# Antibody Fv design against ribosomal protein eL24

Target, large ribosomal subunit protein eL24: MPRSHQCSFCGEEVPPGTGIMYVKSDGSTLWFCSSKCRKNALKLRRDARKLKWTKYYQKEERAKI

Starting Fv: VH: EVQLVQSGAEVKKPGASVKVSCKASGYTDTSSYTHWVRQAPGQGLEWIGGINPGSGTTKYRRKFQGRVTMTADTSTSTVYMELSSLRSEDTAVYYCTRHSEEHPGDPLAYWGQGTLVTVSS VL: DVQVTQSPSSLSASVGDRVTITCRSSQSNDIFKFLDFVSWYLHKPGKAPQLLIYGSSLRLSGVPDRFSGSGSGTDFTLTISSLQPEDFATYYCLQGFDYPLTFGQGTKVEIK

Here is the predicted structure of the unmutated complex.
């Protein structure tokens, strides 16, 4: 059965057979829909809640309500 | 370089109010919260609340809701914390602090010098 | 609310000792698993707290390399590899992902 994943950075769906998987040192996995999201997460370590183009965007809030 | 300068020490009686100011310089970002953190004698650091100076949005720790009010004056780059119905256990050094948006994980990189508030009869 | 437990509450150490302080949060940030909102502070009486470590493991510019942070999820560690005289202070971790922001109760590092 195909498995879709949620992008670990922007929250968008990662269709089966697409995207980028990254395995952390503790064995857990991250999925990214694009190299842009992987770079924002792993290289730049940005907070997705501050970026308007992500599903996590919070105009005035760092944490969800 | 960002500097936060606070108003001077205060001595108050129980039941009174205190208003502490925190003036920022060298920093123009109004989207970052200014937080207030206190330390009572022999105790650890305690977050009181924070304010977004641009929007005026506030977040307060539950135990202070109803007693604390935070306001901002963007024309002077100053935020204020007012604590009412003072008790002896409110004796503490009060710090203002701000996030560094340049650093991942939203650390509190900028701190005021602290304001001692003493509540005694 | 996220609870943050720091261990030990105090310790005695000599100059040159390796010191390890731990911080445990009651919840992890399961949304952004690539970024920990944990930071470490040094606090001396009469002075403002000083940021040492951000993002659980990143050293602020100007902080000596004897300070290091590690950990992820719920368990975090600050290590001082070779304690210096100026390092006798109280250390705090902070979880900064969710409101209320919560500090650990502190670890006092004393001479001897």
């Amino acid at each position: 059965m195909p498995r879709s994943h949620q992008c670990s950075f922007c929250g968008e769906e990662v269709p089966p057979g697409t995207g980028i998987m990254y395995v952390k040192s503790d064995g857990s996995t991250l999925w990214f829909c694009s190299s842009k999201c992987r770079k924002n997460a792993l290289k730049l370590r940005r907070d997705a809640r501050k970026l308007k183009w992500t599903k996590y965007y919070q105009k005035e809030e760092r944490a969800k309500i | 370089e960002v500097q936060l300068v606070q108003s001077g020490a205060e001595v108050k009686k129980p039941g009174a109010s205190v208003k502490v100011s925190c003036k920022a310089s060298g920093y123009t970002d109004t989207s970052s919260y200014t937080h207030w953190v206190r330390q009572a004698p022999g105790q650890g650091l305690e977050w009181i609340g924070g304010i977004n100076p641009g929007s005026g949005t506030t977040k307060y720790r539950r135990k202070f809701q109803g007693r604390v009010t935070m306001t901002a004056d963007t024309s002077t780059s100053t935020v204020y914390m007012e604590l009412s119905s003072l008790r002896s256990e409110d004796t503490a050094v009060y710090y203002c602090t701000r996030h560094s948006e340049e650093h991942p994980g939203d650390p509190l990189a900028y701190w005021g010098q602290g304001t001692l508030v003493t509540v005694s009869s | 609310d996220v609870q943050v437990t720091q261990s030990p509450s105090s310790l005695s150490a000599s100059v040159g000792d390796r010191v390890t302080i731990t911080c445990r949060s009651s919840q992890s940030n399961d949304i952004f698993k690539f970024l920990d909102f944990v930071s470490w502070y040094l606090h001396k009486p009469g002075k403002a707290p000083q940021l040492l470590i951000y993002g659980s493991s990143l050293r602020l510019s100007g902080v000596p390399d004897r300070f290091s942070g590690s950990g992820s999820g719920t368990d975090f560690t600050l290590t001082i590899s070779s304690l210096q005289p100026e390092d006798f202070a109280t250390y705090y971790c902070l979880q900064g992902f969710d409101y209320p922001l919560t500090f650990g109760q502190g670890t006092k590092v004393e001479i001897k």

The prefixes H: and L: mark the binder's heavy and light chains, and residues without a prefix belong to the target. Numbering is sequential along each chain.

The site lies mostly in loops. It includes the largely basic stretch R45 to K50, a patch formed by S8, F9, L30 and A41, the segment K24 to D26, and the C-terminal residues Y56, E61, R62, K64 and I65. All structures and outcomes here are computed rather than measured.

## Trial 1: H:Y33W

H:Y33W likely gives an interface about as good as that of the starting design, which remains the reference (the best design so far). Neither Fv can be placed reliably on the target, so no contacts explain this CDR-H1 result.

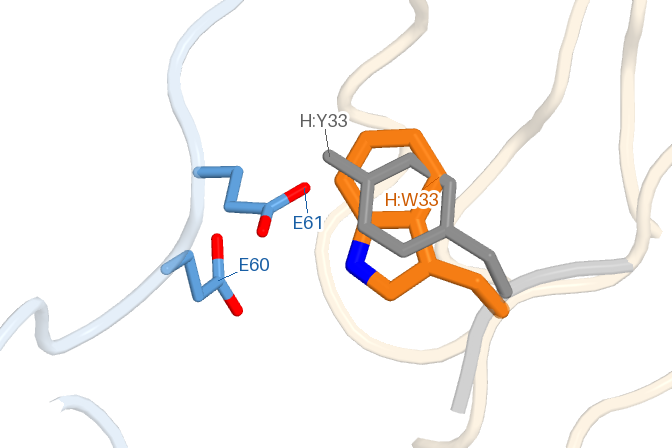
H:Y33W near E60 and E61, with the old side chain gray, the new one orange and target residues blue. The close-ups each come from a single predicted structure, whose polar contacts are dashed; the text counts only contacts that most of the models share.

## Trial 2: H:P104T/L:F34Y/L:G96A

Per the model, H:P104T/L:F34Y/L:G96A probably enhances recognition greatly, and the variant becomes the reference. The Fv now takes a defined position. In CDR-L1, L:Y34 rests against S8, F9, L30 and A41 and hydrogen bonds to the backbone of R46 and A48. Tyrosine suits such a spot, offering a ring to the nonpolar patch and a hydroxyl to the main chain.

In CDR-H3, H:T104 lies against R46, while L:A96 in CDR-L3 makes no lasting contact. The tyrosine has the most extensive contacts, but the gain belongs to the three mutations together.

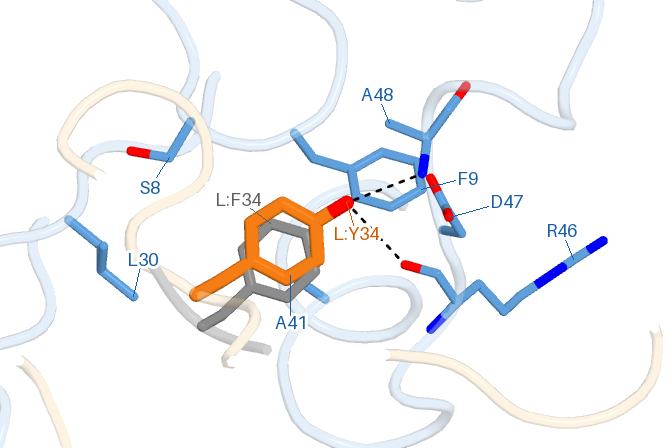
L:F34Y among S8, F9, L30, A41, R46 and A48.

## Trial 3: H:D106N/L:F32L

H:D106N/L:F32L is predicted to make the Fv bind far worse, and the pair is dropped. In the reference, H:D106 forms salt bridges with R49 and R62 despite the nearby acid D47, and L:F32 contacts R49, Y56 and I65. The variant has no dependable placement. Removing a negative charge beside two arginines is a plausible cause, though this trial cannot separate the mutations.

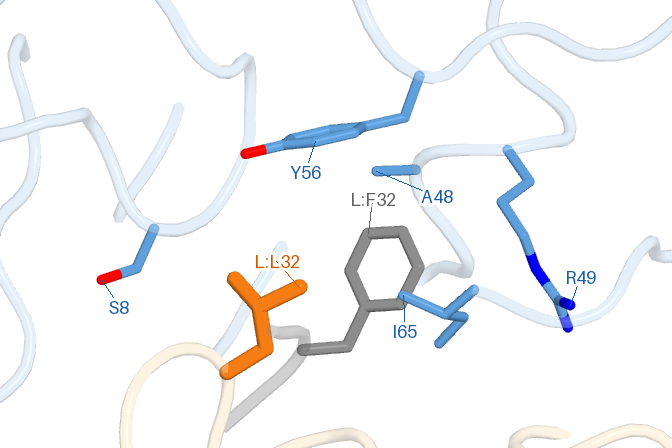
L:F32L laid onto the earlier design's pose, near R49, Y56 and I65.

## Trial 4: L:F32L/L:A96N

With L:F32L/L:A96N in place, predicted binding rises, and both mutations enter the reference. L:L32 keeps the contacts with R49 and Y56 and trades I65 for D47. L:N96, like the alanine, has no regular partner on the target. Elsewhere, H:T104 gains contact with R45, the K50 salt bridge passes from H:E101 to H:D106, and L:I31 leaves I65.

Neither mutation earns sole credit, but the tolerance of leucine here suggests that H:D106N is the liability in trial 3.

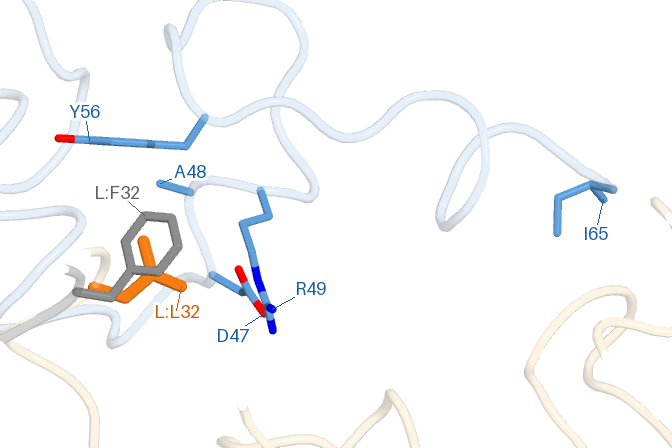
L:F32L beside D47, R49, Y56 and I65.

## Trial 5: H:Y33W/H:E101D

Modelled engagement by the H:Y33W/H:E101D variant wanes, so the reference stands. H:Y33 lies against E61 and hydrogen bonds to it, whereas the bulkier tryptophan meets K64 instead. H:D101 retains the backbone hydrogen bond to K50. Leaving E61 may account for the decline, although the shorter acid could also contribute.

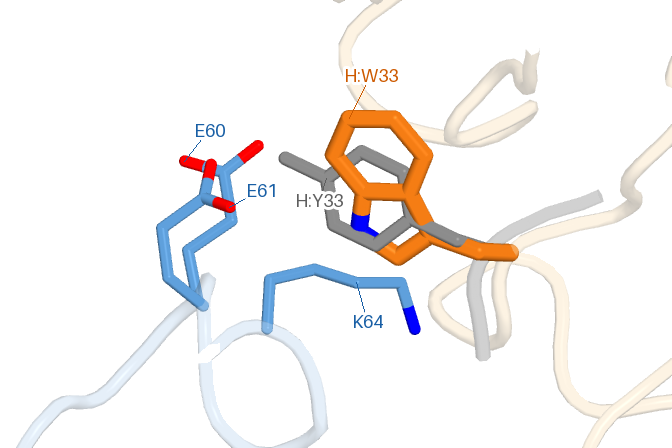
H:Y33W with E60, E61 and K64.

## Trial 6: L:F37Y

The computed interface for L:F37Y is likely on a par with that of the reference, and the mutation is not kept. Either ring sits against R49, and the tyrosine adds a hydrogen bond to it. Meanwhile H:Y33 loses its hydrogen bond to E61, so the two changes may cancel.

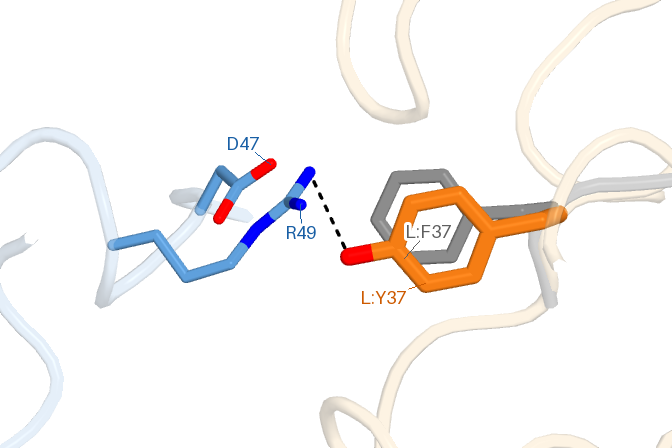
L:F37Y next to D47 and R49.

## Trial 7: H:Y33F/L:F37W/L:F97M

According to the model, H:Y33F/L:F37W/L:F97M probably impairs recognition, and the reference is unchanged. Lacking the hydroxyl, H:F33 gives up E61 and only grazes K64 and I65. L:W37 keeps R49 and also reaches R62, while L:M97 brushes R62 from a previously disengaged position. These additions apparently fail to make up for the loss, though no mutation is isolated.

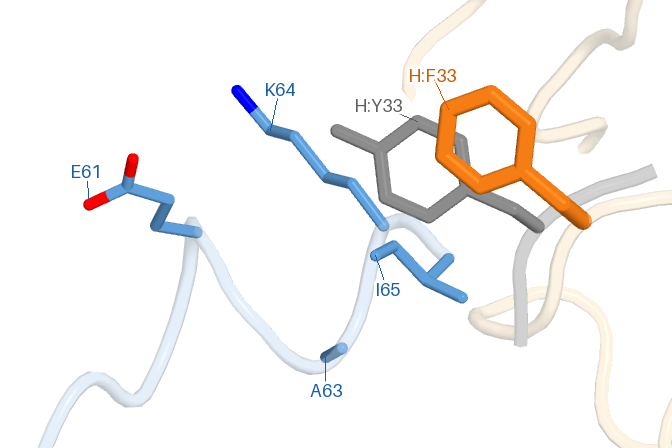
H:Y33F near E61, K64 and I65.

## Trial 8: L:L58S

L:L58S is expected to make the Fv bind far worse and is discarded. In CDR-L2, the leucine's faint contact with R45 becomes a serine hydrogen bond. However, H:E101 loses its backbone bond to K50, and L:L35 loses contact with D47. The leucine may help set how the neighboring loops meet the target, so a new hydrogen bond needs weighing against changes across the interface.

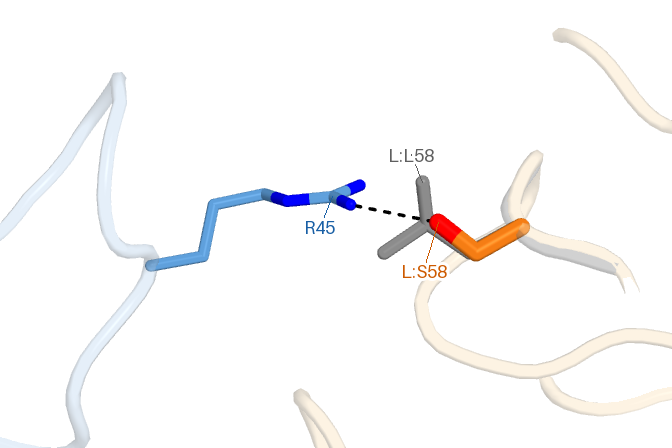
L:L58S beside R45, with the old binder laid onto the new pose.

## Trial 9: L:Y34N

With L:Y34N in place, predicted binding falls sharply, and the tyrosine stays. In the reference it contacts S8, F9, A41 and R46 and bonds to the backbone of R46 and A48. With asparagine, the Fv finds no reliable position. Asparagine can form hydrogen bonds, but it probably lacks the reach and nonpolar surface to serve as an anchor here.

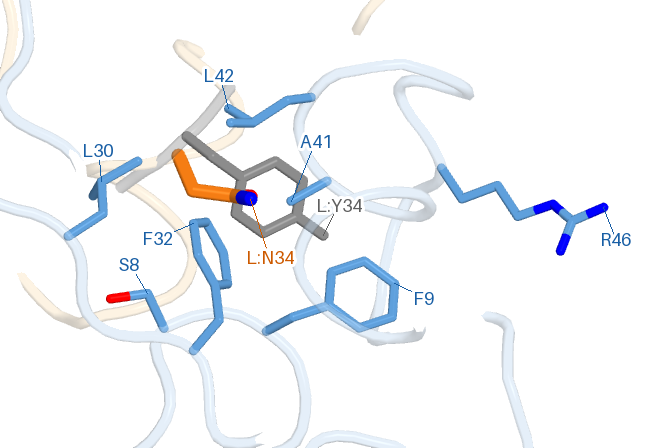
L:Y34N among S8, F9, L30, A41 and R46.

## Trial 10: H:D106E/L:F37Y

Computed engagement by the H:D106E/L:F37Y variant weakens, and neither mutation is retained. H:D106 pairs with K50, but the longer glutamate holds no stable contact. L:Y37 remains against R49. The Fv shifts, bringing H:H103 onto R46, L51 and the backbone of D47, while H:E101 loses its bond to K50.

Since L:F37Y alone is about neutral, the glutamate is the likelier cause. Length appears to matter here as well as charge.

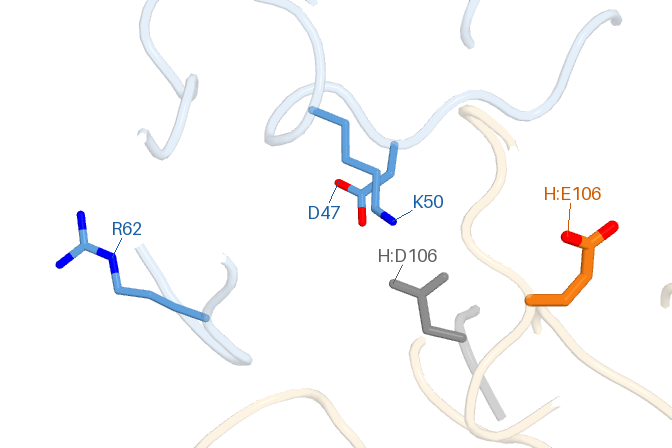
H:D106E with D47, K50 and R62.

## Trial 11: H:T104P/H:D106N

The modelled interface for H:T104P/H:D106N is likely far worse than that of the reference, which is kept. There, H:T104 rests on R45 and H:D106 bridges to K50, whereas the variant cannot be positioned with confidence. Proline restricts the backbone and asparagine removes the charge, so either could unsettle CDR-H3.

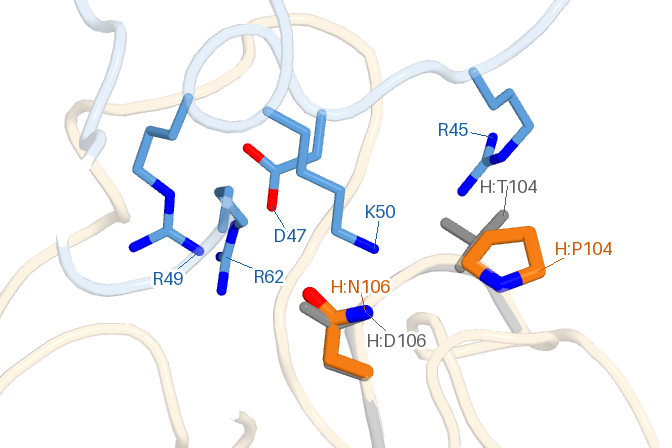
H:T104P/H:D106N laid onto the earlier design's pose, near R45, D47, R49, K50 and R62.

## Trial 12: H:S32M

Per the model, H:S32M probably enhances recognition, and this variant is the new reference. The CDR-H1 serine has no consistent contact, while the longer methionine just reaches R62. L:L101 also comes to rest against I65. So light a touch hardly explains the gain, which may reflect a small adjustment around the target's C-terminus.

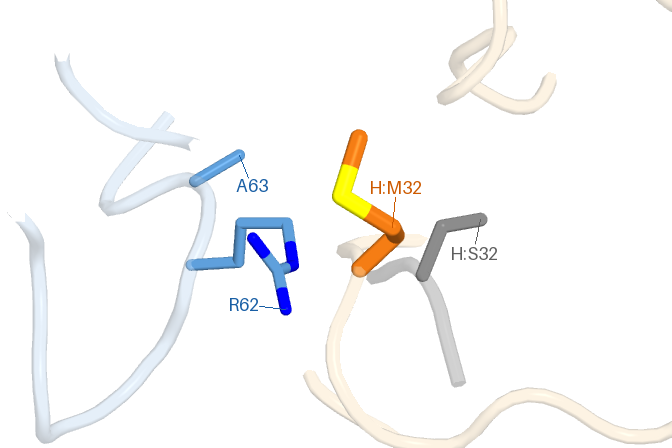
H:S32M near R62 and A63.

## Trial 13: H:T104P/L:L58F/L:Y99L

H:T104P/L:L58F/L:Y99L is predicted to make binding far worse and is set aside. In the reference, H:T104 hydrogen bonds to the backbone of R45, L:L58 lies against that arginine, and L:Y99 contacts I65. The variant has no well-defined binding mode. It shares the proline with trial 11, which casts suspicion on that residue without clearing the other mutations.

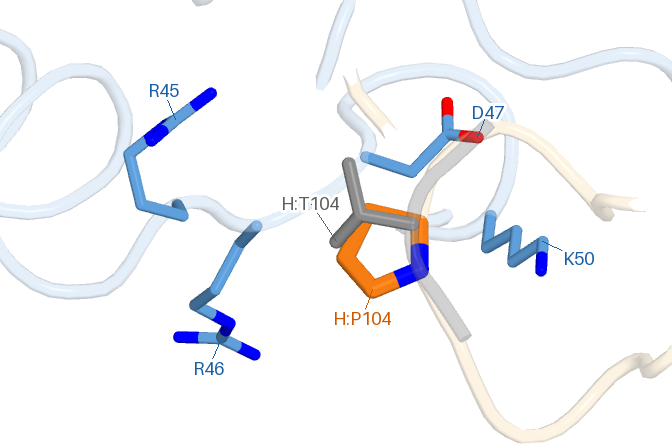
H:T104P laid onto the earlier design's pose, beside R45, R46, D47 and K50.

## Trial 14: H:Y33W/H:N52Y/L:L32K

With H:Y33W/H:N52Y/L:L32K in place, computed binding falls steeply, and the reference holds. Beforehand, H:Y33 only skims E61, K64 and I65, H:N52 sits against E61, and L:L32 contacts A48, R49 and Y56. Afterwards, the placement is uncertain. Lysine may be repelled by R49, and the larger aromatics may crowd E61, but their effects cannot be separated.

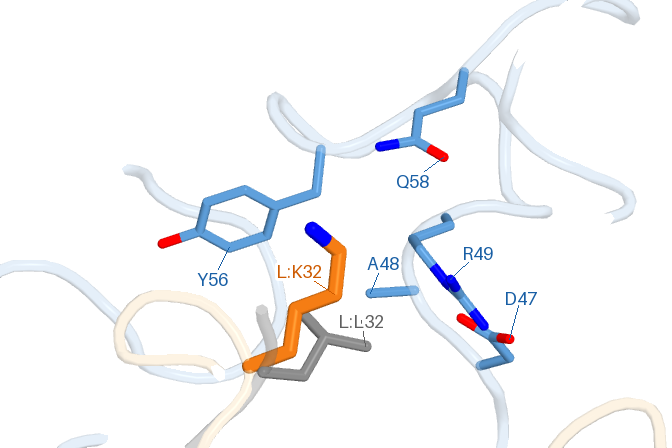
L:L32K near D47, A48, R49 and Y56.

## Trial 15: H:H99Y/L:L35K

Predicted engagement by the H:H99Y/L:L35K variant drops greatly, and the pair is rejected. H:H99 contacts I65 and hydrogen bonds to its backbone, while L:L35 lightly touches D47. The variant settles into no clear position. Tyrosine may be too large for the histidine's place, and any attraction between the lysine and D47 seems insufficient to rescue the complex.

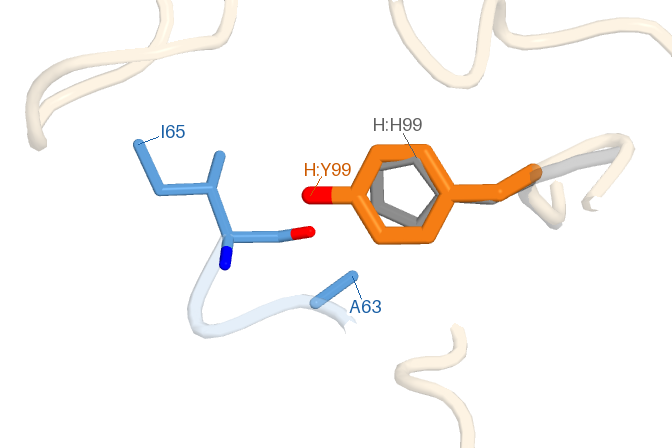
H:H99Y laid onto the earlier design's pose, next to A63 and I65.

## Final design: H:S32M/H:P104T/L:F32L/L:F34Y/L:G96N

The best design is the reference from trial 12: VH: EVQLVQSGAEVKKPGASVKVSCKASGYTDTSMYTHWVRQAPGQGLEWIGGINPGSGTTKYRRKFQGRVTMTADTSTSTVYMELSSLRSEDTAVYYCTRHSEEHTGDPLAYWGQGTLVTVSS VL: DVQVTQSPSSLSASVGDRVTITCRSSQSNDILKYLDFVSWYLHKPGKAPQLLIYGSSLRLSGVPDRFSGSGSGTDFTLTISSLQPEDFATYYCLQNFDYPLTFGQGTKVEIK

It carries forward trials 2, 4 and 12, has a confidently modelled interface, and is predicted to bind far better than the start.

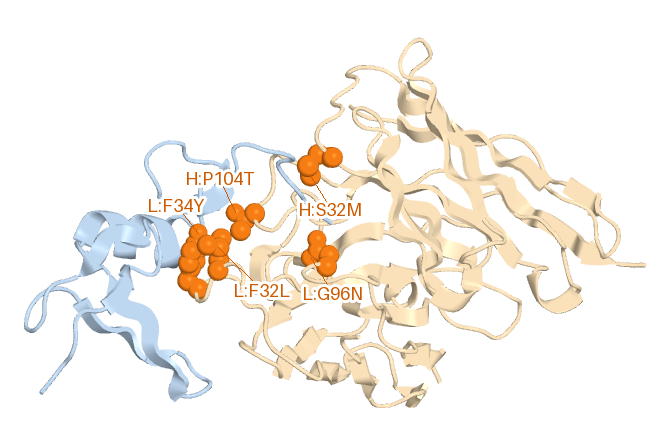
The final complex, with the target pale blue, the binder pale orange and side chains that differ from the start as orange spheres.

## What eL24 wants from a binder

The predictions favor a tyrosine anchor, L:Y34, that covers the patch around F9 and bonds to the backbone of R46 and A48. Along the basic stretch, they favor a short acid, H:D106, paired with R49 and K50, and a small polar residue, H:T104, at the backbone of R45. Nonpolar side chains complete this region: L:L58 meets R45, and L:L32 and L:F37 meet R49, with tyrosine about equally good in place of L:F37.

At the C-terminus, the favored design surrounds I65 with H:H99, L:Y99 and L:L101, offers the small polar H:N52 and H:S55 to E61, and places H:M32 near R62.

The predictions argue most directly against L:Y34N and L:L58S. On the weaker evidence of combined mutations, they also disfavor neutralizing or lengthening H:D106, returning H:T104 to proline, putting lysine in place of L:L32 or L:L35, and making the aromatic substitutions tried at H:Y33, H:N52 and H:H99.